Minibinder design against the DDX5 ATP-binding domain

The target comes from the ATP-binding domain of human DDX5, a DEAD-box RNA helicase. The site is a mostly helical surface with hydrophobic patches bordered by polar side chains and loops.

Target sequence: WPVALSGLDMVGVAQTGSGKTLSYLLPAIVHINHQPFLERGDGPICLVLAPTRELAQQVQQVAAEYCRACRLKSTCIYGGAPKGPQIRDLERGVEICIATPGRLIDFLECGKTNLRRTTYLVLDEADRMLDMGFEPQIRKIVDQIRPDRQTLMWSATWPKEVRQLAEDFLKDYIHI

The starting minibinder, 64 residues long: SHHLLSLNEAIRALHPHVLSIMERGENFIDEDERILEKIYNNTQPRYKDQIKEMIELIIREFKQ

Binder helix 1 lies across target Leu5, Ser23, Leu26 and Val30, while helix 3 covers target Tyr66 and its neighbors. All structures and binding changes are computed predictions, unconfirmed by measurement. Each mutant is built on and compared with the reference, the best binder design so far.

The first mutant combines His15→Ala and Met54→Phe. His15 touches target Leu5, Leu26 and Pro27 and hydrogen-bonds to the target's Ser23 backbone; binder Met54 rests on target Tyr66 and Cys70. The pair is predicted to be highly detrimental to binding. No reliable complex emerges, so a cavity at 15 and crowding at 54 both remain possible causes.

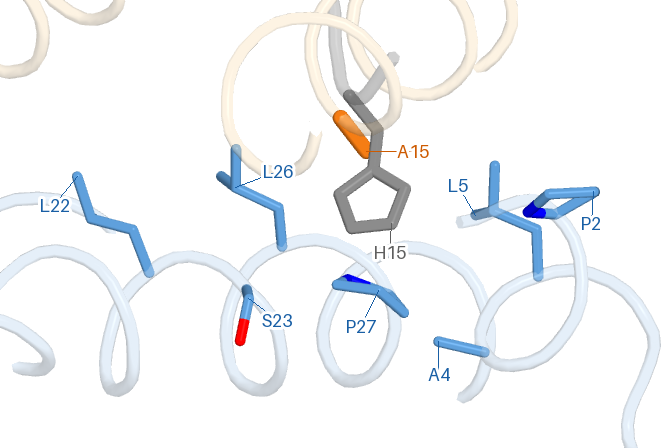
His15→Ala near target Leu5, Ser23, Leu26 and Pro27, with the old side chain gray, the new orange and target residues blue. Dashes in these pictures mark polar contacts in a single prediction; a bond that most other predictions lack is treated as absent in the text.

Glu23→Gln, at a position without steady contact, comes with Met54→Leu, beside target Tyr66. As a result, predicted affinity decreases. Leu54 adds target Ala69, but binder Glu53 loses its salt bridge to target Arg68 and helix 1 loses some packing, which may outweigh the gain.

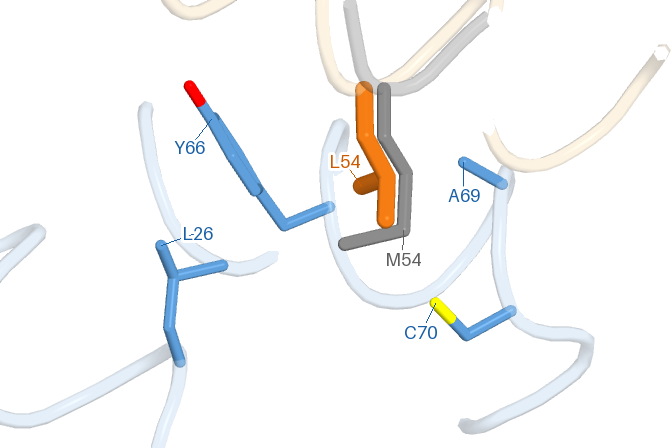
Met54→Leu beside target Tyr66, Ala69 and Cys70.

Asn8→Arg replaces a hydrogen-bond partner of target Val30, Asn33 and His34, while Met22→Leu alters a contact with target Gly19 and Ser23. With both present, modelled binding appears greatly diminished. The binder finds no dependable placement, perhaps because arginine is too long for asparagine's close polar contacts.

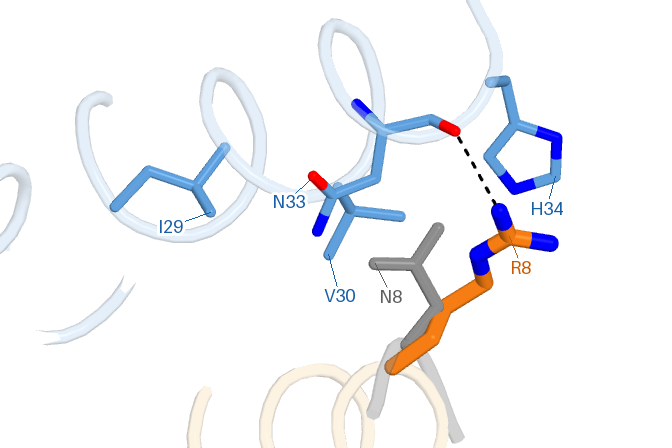
Asn8→Arg near target Val30, Asn33 and His34.

His15→Ala is next combined with Arg60→Lys and Glu61→His. Arg60 pairs with target Glu65, and binder Glu61 hydrogen-bonds to target Ser18. The calculations predict much weaker binding. Both interactions fade, and Ala15 only grazes target Leu5 and Leu26, suggesting that a methyl group cannot fill histidine's space.

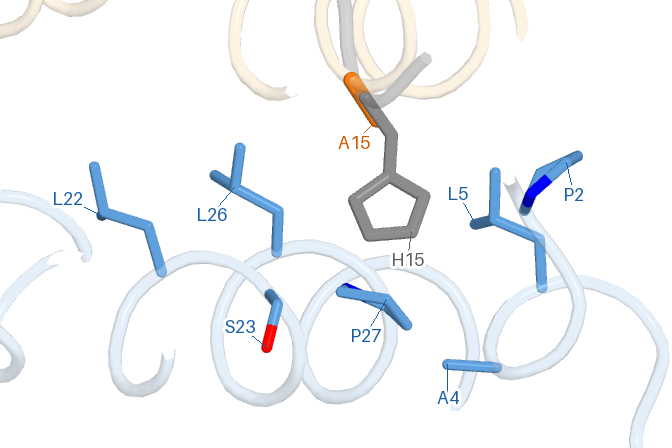
His15→Ala facing target Leu5, Ser23 and Leu26.

Arg12→Glu, over target Leu5 and Val30, accompanies Lys38→Glu, off the interface, and Met54→Leu, on target Tyr66 and Cys70. The set is expected to be slightly beneficial for binding and becomes the reference. Glu12 keeps arginine's contacts, Leu54 again adds target Ala69, and the binder's Leu57 backbone gains a hydrogen bond to target Tyr66. Since Leu54 also appears in a losing mutant, its companions probably matter.

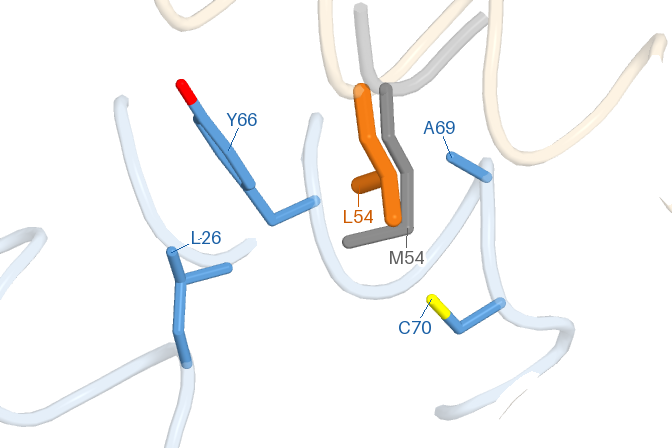
Met54→Leu among target Leu26, Tyr66, Ala69 and Cys70.

Leu19→Ile changes a neighbor of target Ser23, and Arg60→Lys the partner of target Glu65. Computed affinity increases slightly, and both are kept. Ile19 also reaches target Trp1 while Lys60 preserves the salt bridge, so a little extra packing may explain the gain.

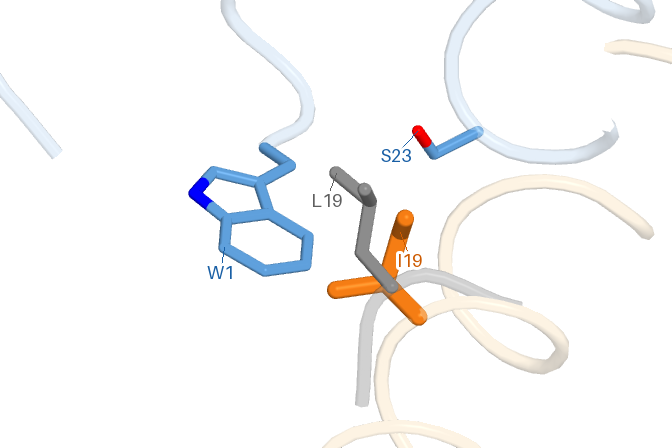
Leu19→Ile beside target Trp1 and Ser23.

Glu12→Phe, His15→Thr and Met22→Ile alter the face touching target Leu5 and Ser23, while Gln50→Phe replaces a hydrogen-bond partner of the target's Ala69 backbone. In their presence, predicted binding falls sharply. No credible complex forms; lost polar anchoring is plausible, but no replacement can be singled out.

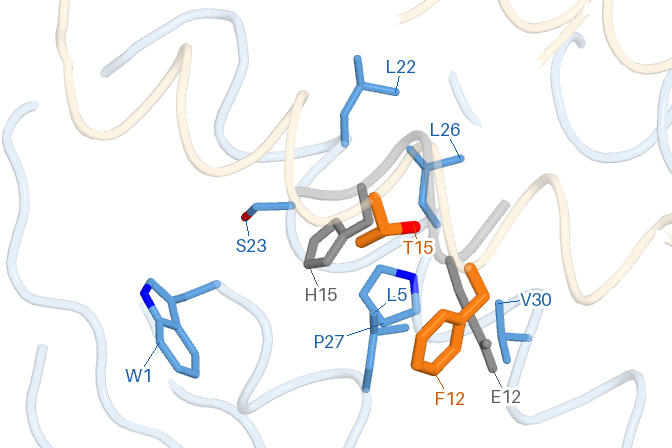
His15→Thr and Glu12→Phe near target Leu5, Ser23 and Val30.

Asn8→Leu, Gln50→Val and Glu53→Leu replace the polar partners of target Asn33, Ala69 and Arg68, respectively. They are predicted to weaken binding greatly. The binder's placement becomes uncertain, probably because hydrocarbon side chains cannot supply those hydrogen bonds or the salt bridge.

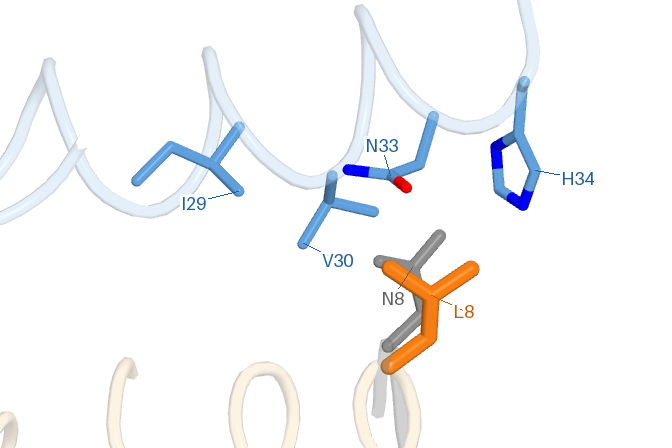
Asn8→Leu beside target Val30, Asn33 and His34.

Ala10→Ser, Pro16→Ala, Glu26→Gly and Ile59→Lys all change residues with no stable target contact in the reference. Together they are predicted to be highly beneficial for binding, and all are carried forward. Ala16 touches target Pro2. Binder His15 gains target Pro2 and Leu26 and recovers its hydrogen bond to target Ser23, although binder Asn8 loses its bond to target Val30. Removing a mid-helix proline may seat the adjacent histidine better, but that replacement is not tested alone.

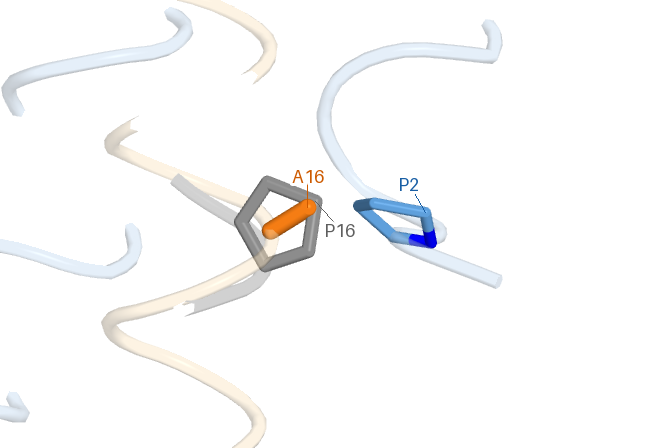
Pro16→Ala next to target Pro2.

Asn8→Asp, Glu12→Tyr, Ile19→Ser and Glu53→Gln change residues touching target Asn33, Leu5, Ser23 and Arg68, respectively. As a result, modelled affinity drops steeply. Asp8 still hydrogen-bonds and Tyr12 adds target Trp1, but binder Ser19 hardly reaches the target. Losing the salt bridge at 53 and His15's hydrogen bond probably contributes.

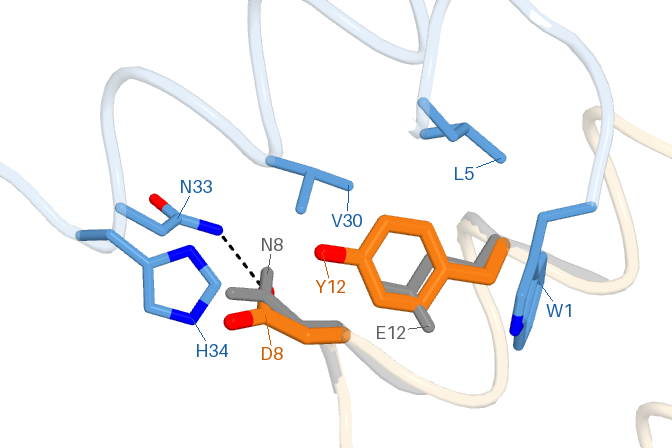
Asn8→Asp and Glu12→Tyr near target Trp1, Leu5, Val30 and Asn33.

Leu7→Met, at a glancing contact with target Asn33, joins the reversions Ile19→Leu by target Ser23, Leu54→Met by target Tyr66, and Lys59→Ile off the interface. Computed binding appears essentially unaffected, and the reference stays. Leu19 shifts to target Pro2, and polar links to target Tyr66, Arg68 and Ala69 disappear. The contacts do not explain why this costs so little.

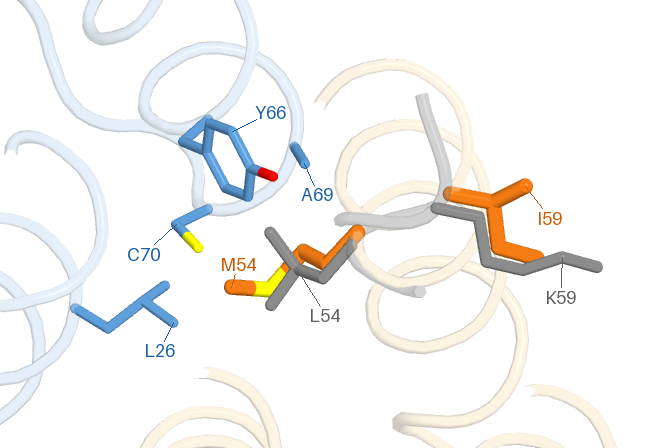
Leu54→Met and Lys59→Ile, with target Tyr66, Ala69 and Cys70.

Glu61→Leu and Phe62→Asn alter the end of helix 3, where Glu61 touches target Leu22 and binder Phe62 covers target Ser18 and Gly19. The prediction is weaker binding. Leu61 keeps its contact, but Asn62 disengages and binder Met22 loses target Gly19 and Ser23. The aromatic ring may help hold this end down.

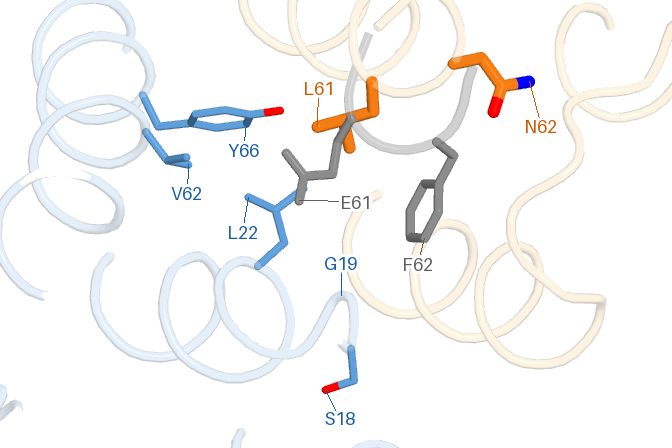
Glu61→Leu and Phe62→Asn near target Ser18, Gly19 and Leu22.

Ala16→Lys, against target Pro2, comes with Leu54→Met and Ile58→Leu, both against target Tyr66. The combination is expected to be roughly neutral for binding and is not kept. Lys16 retains its contact, while Leu58 keeps only its backbone hydrogen bond. Gains along helix 1 may offset losses along helix 3, including Lys60's salt bridge.

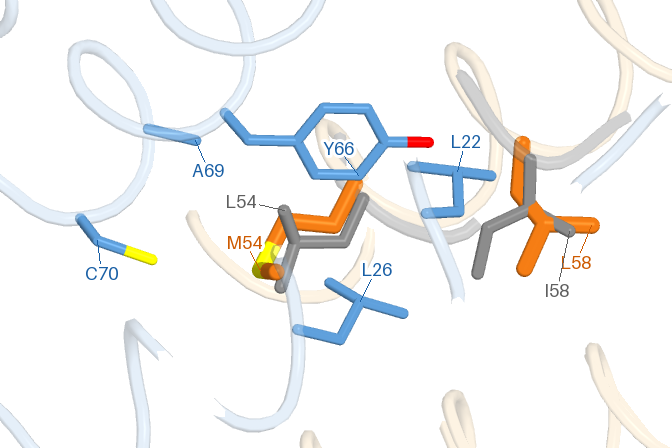
Leu54→Met and Ile58→Leu around target Leu26, Tyr66 and Cys70.

Glu53→Met replaces the partner of target Arg68, and Glu61→Tyr a neighbor of target Leu22. Predicted affinity decreases. Tyr61 adds target Gly19 and Val62, but that packing seems insufficient to repay the loss of the salt bridge and of binder His15's hydrogen bond.

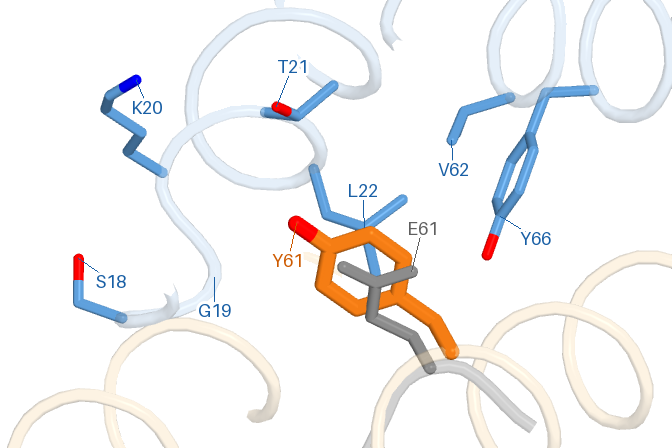
Glu61→Tyr near target Gly19, Leu22 and Val62.

Ser6→Asp and His17→Leu, both away from the interface, accompany Glu12→Met, over target Leu5 and Val30. With these present, modelled binding appears about the same, so the reference stands. Met12 adds target Trp1, while gains and losses around target Ser18 to Ser23 perhaps cancel.

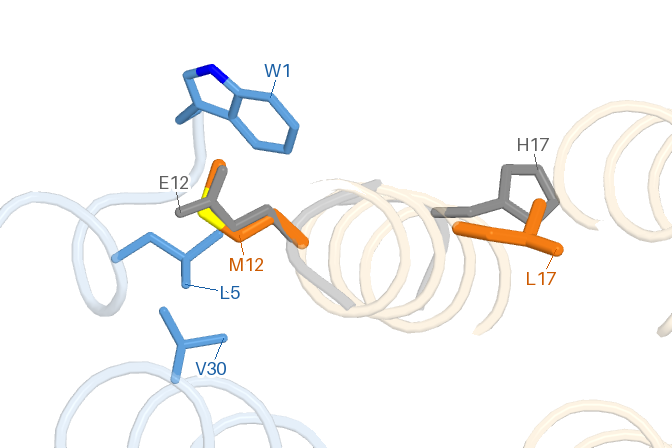
Glu12→Met and His17→Leu, with target Trp1, Leu5 and Val30.

His15→Phe exchanges the ring bonded to target Ser23, alongside Leu54→Met at target Tyr66, Ala69 and Cys70. The calculations predict slightly weaker binding. Phe15 keeps most of the packing and adds target Trp1 and Ala4, but cannot make the hydrogen bond; binder Met54 loses target Ala69. Compared with the alanine and threonine mutants, this mild loss suggests that ring bulk matters most at 15.

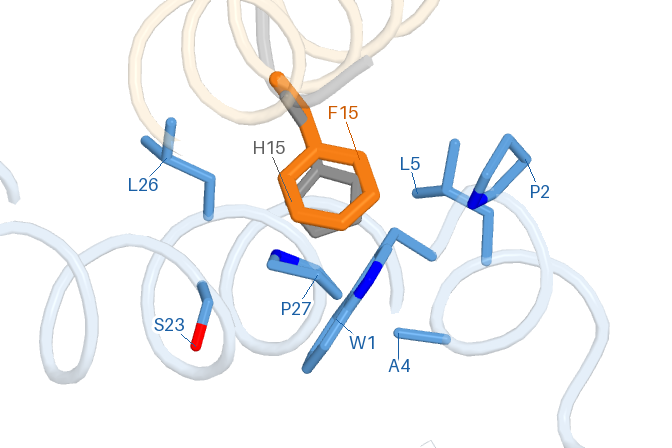
His15→Phe among target Trp1, Ala4, Leu5, Ser23 and Pro27.

Gln50→Gly removes the side chain bonded to target Ala69, and Leu57→Asn changes one lying on target Glu65 and Tyr66. The pair is predicted to be strongly detrimental to binding. Gly50 makes only faint contact. Asn57 hydrogen-bonds to target Glu65, but binder Ile58 leaves target Tyr66 and binder Leu54 leaves target Cys70. Both new residues are poor helix formers and may loosen helix 3.

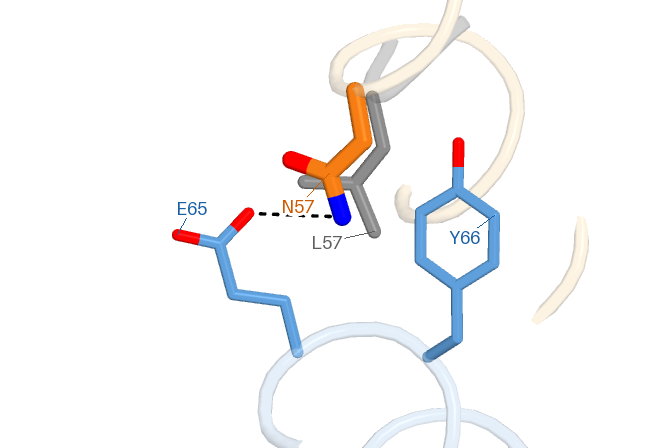
Leu57→Asn beside target Glu65 and Tyr66.

The best design is the reference established by the mutant containing Pro16→Ala. It carries Ala10→Ser, Arg12→Glu, Pro16→Ala, Leu19→Ile, Glu26→Gly, Lys38→Glu, Met54→Leu, Ile59→Lys and Arg60→Lys. Its interface is modelled confidently, and its predicted binding is far better than the start's.

Final sequence: SHHLLSLNESIEALHAHVISIMERGGNFIDEDERILEEIYNNTQPRYKDQIKELIELIKKEFKQ

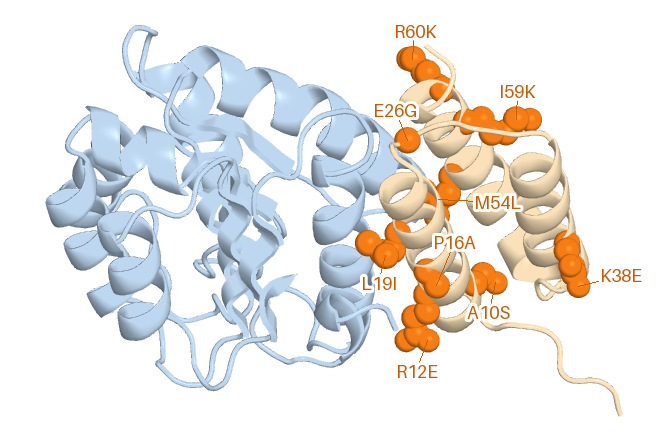
The final complex, with the target pale blue, the binder pale orange and side chains that differ from the start as orange spheres.

On binder helix 1, the predictions favor a ring at 15, preferably histidine, which both packs against the target and bonds to its Ser23 backbone. They also favor a helix-compatible residue such as alanine at 16, asparagine at 8 for target Asn33, and hydrophobic side chains at 19 and 22. Binder Ile11 and Val18 add packing but are never varied, while position 12 accepts several long side chains.

On helix 3, they favor leucine or methionine at 54 and aliphatic residues at 57 and 58 around target Tyr66, with phenylalanine at 62. Binder Gln50, Glu53 and a basic residue at 60 supply polar links to target Ala69, Arg68 and Glu65, though each link disappears in some neutral mutant. Because replacements always come in groups, the cautions are inferences: avoid small residues at 15, proline at 16, short polar residues at 19, 57 and 62, and trading the polar side chains at 8, 50 and 53 for hydrophobic ones.